A tyrosine on a β-strand of the target sits at the centre of this site, where the binder pairs with its backbone and gathers several side chains around its ring. The target is a bacterial GIY-YIG domain-containing protein, possibly just one domain of it, and the binder is a 71-residue minibinder. All structures and binding outcomes here are computed predictions, not experimental measurements.

Target sequence: MHYVYILKSLKDDDLYVGQTEDLKKRFKEHNDGKSISTKARRPFKLIYYEAYETSQLAIVRERSIKKFGQSYYQIKKRIGLI

Starting binder: DPDRPSLAVNDDGTVTVTHDGDPYTAPASEDVRERFRKSPGFAVILQEDGRTDKVNRWDHPDLPPLVLVLQ

In the starting model, the binder's fourth strand runs alongside the target's strand. Binder F42, V44 and the nearby loop residue L46 make backbone hydrogen bonds with target A51, Y49 and I47, respectively. Acidic binder residues meet target K24 and K45, and a later loop lies against the helix carrying target Q74 and R78. Each round makes its changes on the current lead, initially this starting binder.

Round 1 is P5V/P64K, both in loops. Binder P5 rests against target Y3 and Y49, and binder P64 against target E50. The pair is predicted to worsen binding and is dropped. The variant cannot be placed reliably on the target, so its contacts are unknown. Both prolines may help hold their loops in shape, but their effects cannot be separated.

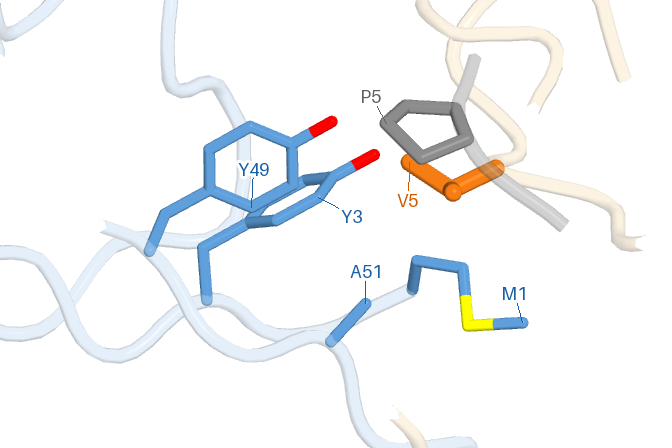
P5V near target M1, Y3, Y49 and A51, with the old side chain gray, the new one orange and target residues blue. Throughout, dashed lines are the polar contacts of just the one model drawn; the text follows the consensus of the predictions, so the two can differ.

Round 2 is F42Y. Binder F42 lies against target A51 and pairs with its backbone. Predicted affinity, set against the current lead, comes out behind, so F42 stays. No dependable bound structure emerges. Tyrosine adds only a hydroxyl, which suggests that this spot has little room for it or no polar partner to offer.

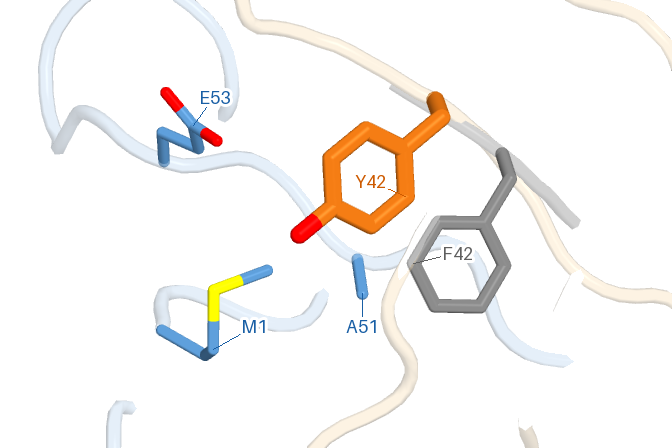
F42Y with target M1, A51 and E53.

Round 3 is R57V, at a binder loop position with no lasting target contact. It appears to improve binding in the model and becomes the current lead. V57 has no lasting contact either, although binder F42 now reaches target M1. The benefit may be indirect, with the β-branched valine restricting the loop or the lost positive charge easing approach to a basic target surface.

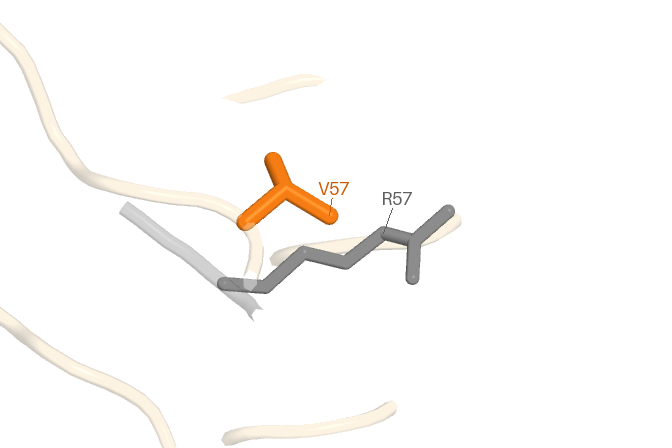
R57V, with no target residue close enough to draw.

Round 4 is L63Q. In the current lead, binder loop residue L63 leans on target R78. The predicted change in binding is essentially none, and L63 is retained. Q63 keeps that packing and adds a hydrogen bond to the same arginine, while binder R4 touches target M1. The new bond may only repay the cost of taking both polar groups away from water.

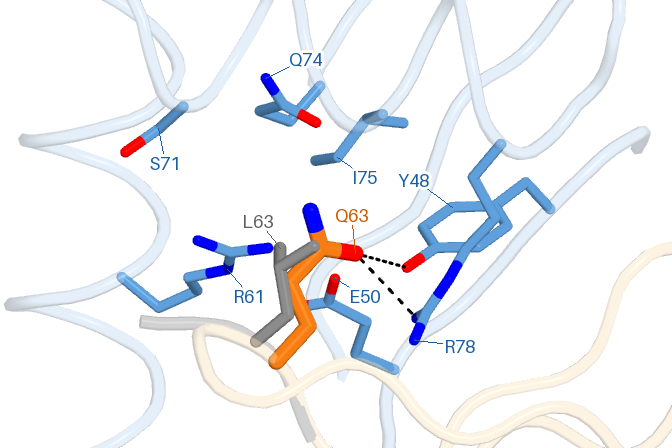
L63Q among target residues including Q74, I75 and R78.

Round 5 is G41W/V44W, both in the fourth strand. Binder G41 only grazes target A51 and Y52, while V44 has both packing and backbone pairing with target Y49. Predicted affinity is sharply down, and the pair is set aside. The model finds no convincing way to dock it. Two large indole rings could keep the strands apart, though neither can be blamed individually.

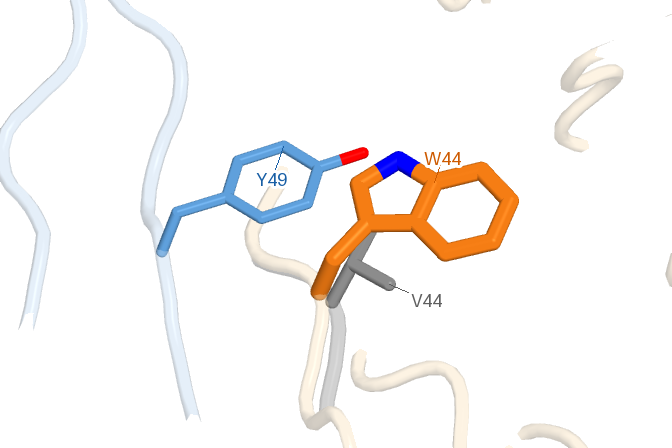
V44W beside target Y49.

Round 6 is D62Q. Binder loop residue D62 is linked to target R61 by a hydrogen bond involving the backbone. The modelled grip neither tightens nor loosens, so the current lead stands. Q62 has no persistent target contact, which suggests that this link contributes little.

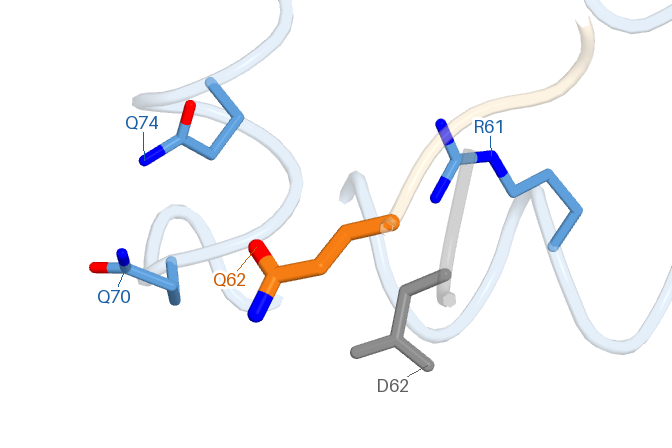
D62Q with target R61, Q70 and Q74.

Round 7 is I45M. From the fourth strand, binder I45 nestles against target Y48, R78 and I79. This change tends to leave predicted binding alone and is not carried forward. M45 keeps only the contact with target I79. A flexible hydrophobic side chain apparently serves about as well, although the contacts do not show what makes up for the reduced packing.

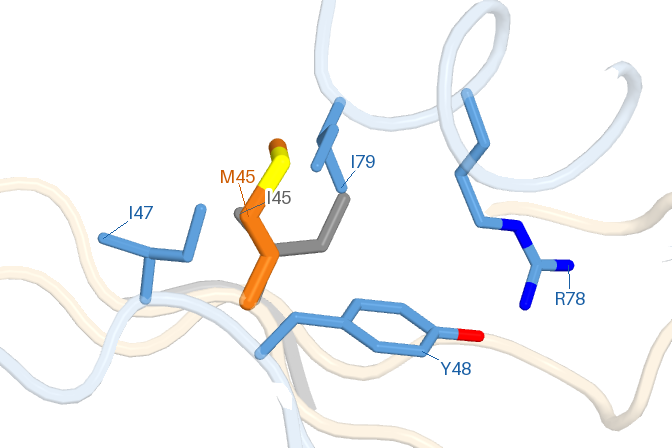
I45M with target I47, Y48, R78 and I79.

Round 8 is N56G/W58P. Binder N56, in the fifth strand, has no regular partner on the target, while loop residue W58 lies against target R78. The variant's computed affinity comes out ahead, and both changes join R57V in the current lead. G56 also lacks a partner, P58 only brushes target R78, and binder D3 stops packing against target K24, so the contacts do not explain the gain. Glycine's freedom and proline's fixed backbone may together suit the passage from strand to loop, but the credit belongs to the pair.

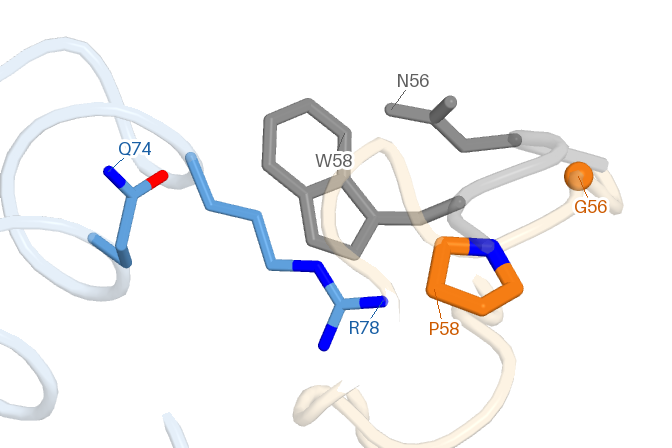
N56G/W58P with target Q74 and R78.

Round 9 is H60E. Binder loop residue H60 sits against target Q74. The change appears to impair binding in the prediction, and histidine is kept. E60 loses that contact and only skims target R78, forming no salt bridge. A carboxylate probably gains little from a nearby arginine unless the geometry lets them pair, and it lacks the ring's flat packing surface.

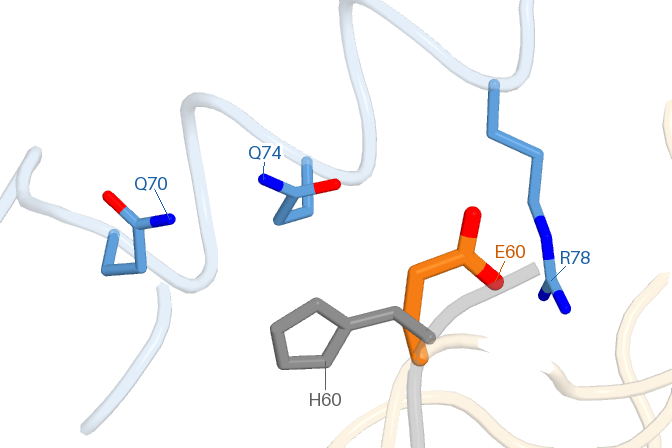
H60E with target Q70, Q74 and R78.

Round 10 is D53V. Binder D53 lies in the fifth strand and makes no sustained target contact. The entry for predicted binding is a large increase, and D53V goes into the current lead. V53 stays off the target too, but contacts move elsewhere. Binder D3 packs against target K24 again, P5 gains a backbone hydrogen bond to target Y3, and P61 meets target Q74, while binder P40 leaves target L57. Valine favors β-strands much more than aspartate does, so a steadier binder sheet is a plausible cause.

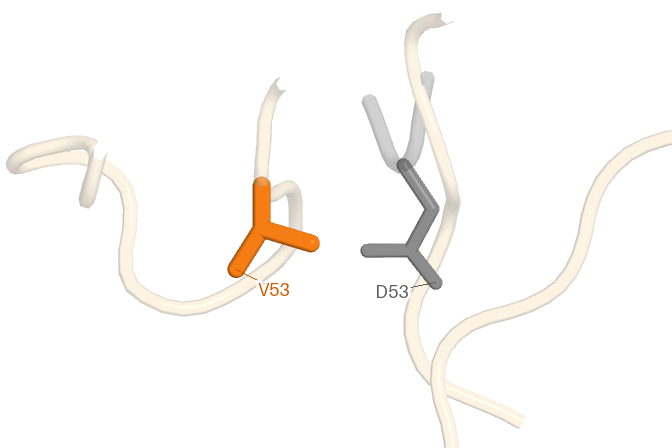
D53V, with the old binder laid onto the new pose and no target residue near enough to draw.

Round 11 is H19F. Binder H19, in the second strand, both touches target Y49 and hydrogen-bonds to it. Predicted affinity is down, so H19 remains. F19 packs against target L46 and Y49 but cannot make the hydrogen bond. Binder P5 gains contact with target L23 and binder F42 with target Y49, while D3 loses its packing against target K24. The added nonpolar contact does not seem to replace a well-placed polar bond to the tyrosine.

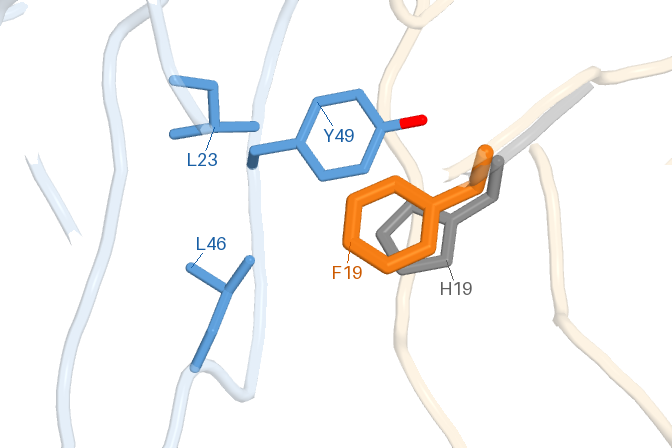
H19F with target L23, L46 and Y49.

Round 12 is D22K, in the binder's third strand, where D22 has no stable target contact. The expected grip is about the same, and the current lead is unchanged. K22 finds no partner either, so the reversed charge is probably too far from the interface to matter.

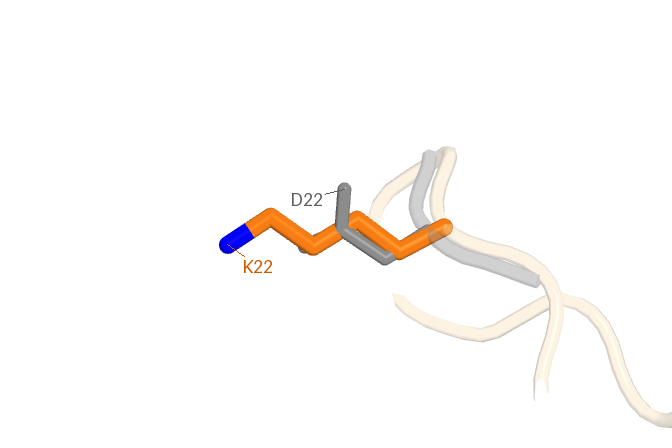
D22K, with no target residue within drawing distance.

Round 13 is D3H. Binder loop residue D3 lies against target K24 and forms a salt bridge with it. The change leaves modelled binding about where it is and is not adopted. H3 keeps the packing without the salt bridge, and the hydrogen bond from binder P5 to target Y3 disappears. Neither interaction looks essential, perhaps because water competes well for polar groups near a chain end.

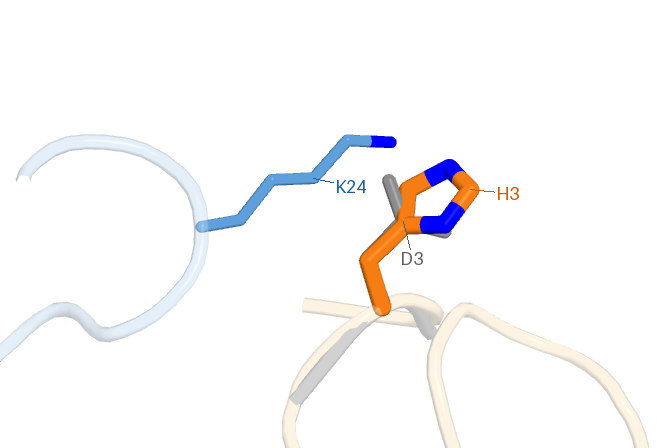
D3H beside target K24.

Round 14 is L46M/P61Q, both in loops. Binder L46 contacts target L46 and I47 and pairs with the latter's backbone, while binder P61 rests on target Q74. Predicted affinity comes out far behind the current lead, and both changes are dropped. M46 keeps the leucine's contacts and adds target Y49, and Q61 touches target Q74 and R78. Binder P40 regains target L57 and binder D59 forms a salt bridge with target R61, but D3's packing against target K24 and P5's bond to target Y3 are lost. These shifts do not readily explain so large a fall. Greater flexibility at either changed position could be responsible.

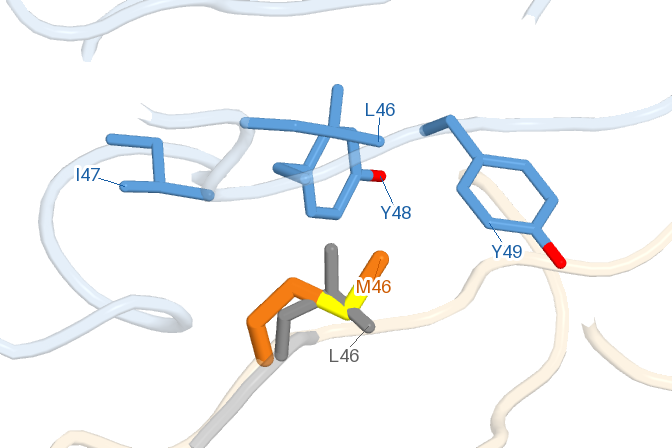
Binder L46M with target L46, I47, Y48 and Y49.

Round 15 is H19F/V57A. Binder H19 has its packing and hydrogen bond with target Y49, and V57 by now makes a backbone hydrogen bond to target R78. The pair appears to impair computed binding severely and is discarded. F19 again touches target L46 and Y49 without a hydrogen bond, and binder F42 gains target Y49. A57 scarcely reaches target R78, and binder P58 comes away from target E50. Since H19F alone costs less on the same lead, V57A probably adds a penalty, perhaps because alanine holds the loop less firmly.

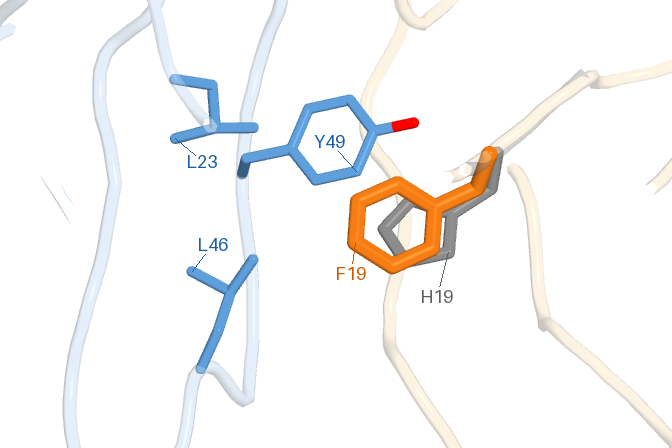
The H19F change of this pair, with target L23, L46 and Y49.

Round 16 is V44E. Binder V44 sits in the middle of the paired strand, against target Y49 and bonded to its backbone. The predicted result is a large decrease in binding, and valine stays. No trustworthy placement on the target is found. Glutamate likely brings an unpaired charge into a close, nonpolar contact, and it is also a poorer strand former.

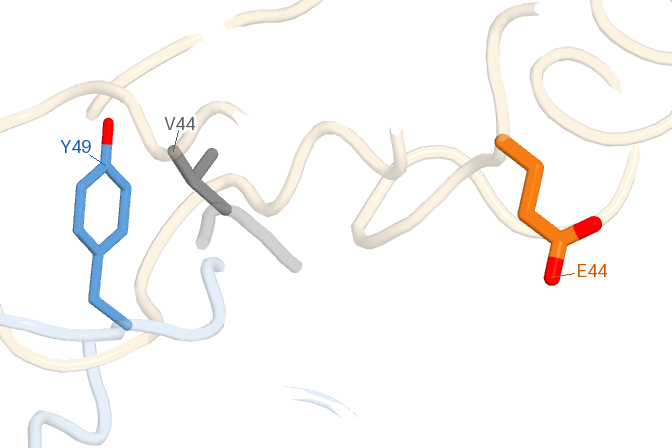
V44E beside target Y49, with the variant laid onto the earlier design's pose.

Round 17 is E48A. Binder loop residue E48 lies along target K45 and makes a salt bridge with it. Predicted affinity is flat, so the current lead holds. A48 has only glancing contact with the lysine, and binder P40 picks up target L57. The salt bridge seems to be worth little overall.

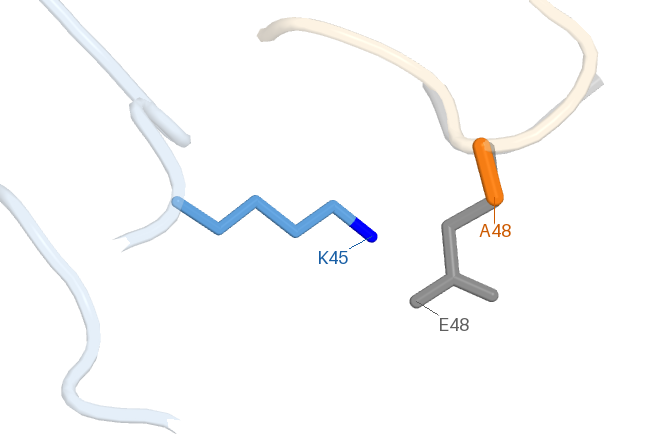
E48A beside target K45.

Round 18 is E48D, which shortens the same binder side chain that pairs with target K45. The computed grip is neither firmer nor weaker, and E48 is kept. D48 preserves the salt bridge but loses the packing. With glutamate, aspartate and alanine all about equal, this position looks tolerant of both a shorter side chain and loss of charge.

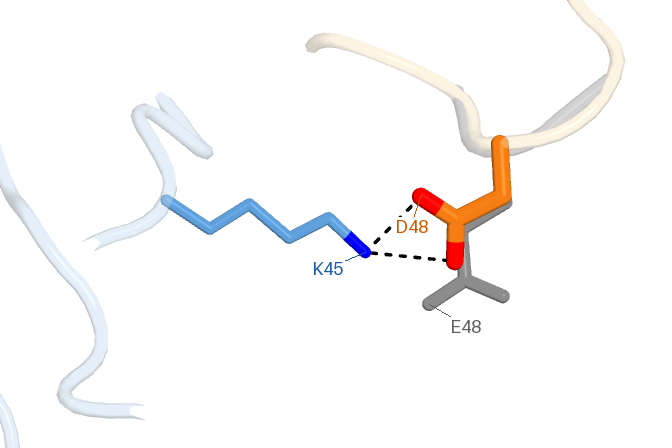
E48D beside target K45.

Round 19 is V44F/H60D. Binder V44 packs and pairs with target Y49, and in the current lead H60 makes a backbone hydrogen bond to target R78. Together these changes are predicted to worsen binding greatly, and neither is kept. The binder shifts on the target, leaving F44 just grazing target A51 and D60 without a lasting contact. Binder P5 loses its bond to target Y3, F42 its packing against target A51, and I45 its packing against target R78. A ring too bulky for the valine's place would fit the earlier results there, but an acid at binder position 60 is also unfavorable in round 9, so both may contribute.

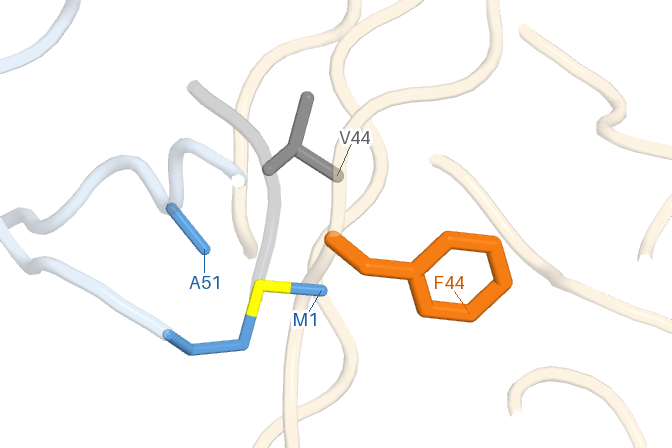
V44F with target M1 and A51, the old binder laid onto the new pose.

The best design overall is the lead from round 10, carrying D53V/N56G/R57V/W58P. It is predicted to bind far better than the starting binder, and its interface is modelled with confidence.

Final binder: DPDRPSLAVNDDGTVTVTHDGDPYTAPASEDVRERFRKSPGFAVILQEDGRTVKVGVPDHPDLPPLVLVLQ

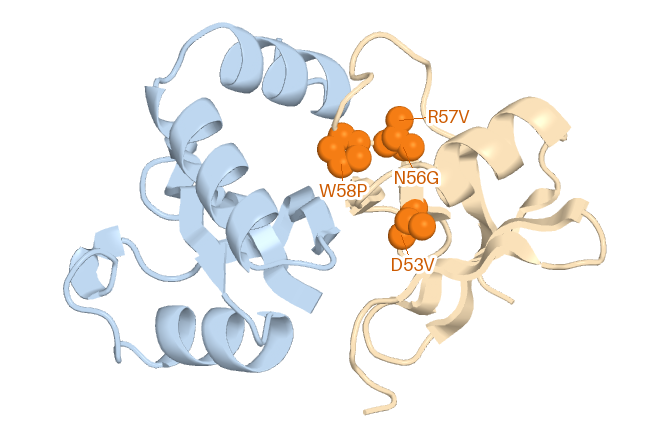
The whole final complex, with the target pale blue, the binder pale orange and the side chains that differ from the start as orange spheres.

For this target, the predictions favor a binder that extends the target's sheet, with binder positions 42, 44 and 46 pairing with the backbones of target A51, Y49 and I47. Target Y49 is best served by a compact, nonpolar valine at binder 44 and a hydrogen-bonding histidine at 19. Phenylalanine is preferred to tyrosine at binder 42, while either isoleucine or methionine suits 45. Binder L46 and P61 are safest left in place, as are P5 and P64, although each pair is only tested together.

The predicted gains come from positions with little direct target contact, which probably shape the binder. They favor valine at binder 53 in the fifth strand, then glycine, valine and proline at 56 to 58, leading into the loop that faces target Q74 and R78. The salt bridges from binder 3 and 48 can each be lost at little predicted cost, and the changes tried at 22, 62 and 63 are about neutral.

The predictions argue against an acid at binder 44 or 60, large aromatic additions to the paired strand, trading the hydrogen bond at 19 for nonpolar packing, and probably trimming 57 to alanine. They favor an intact strand pairing on a well-supported fold over simply adding contacts.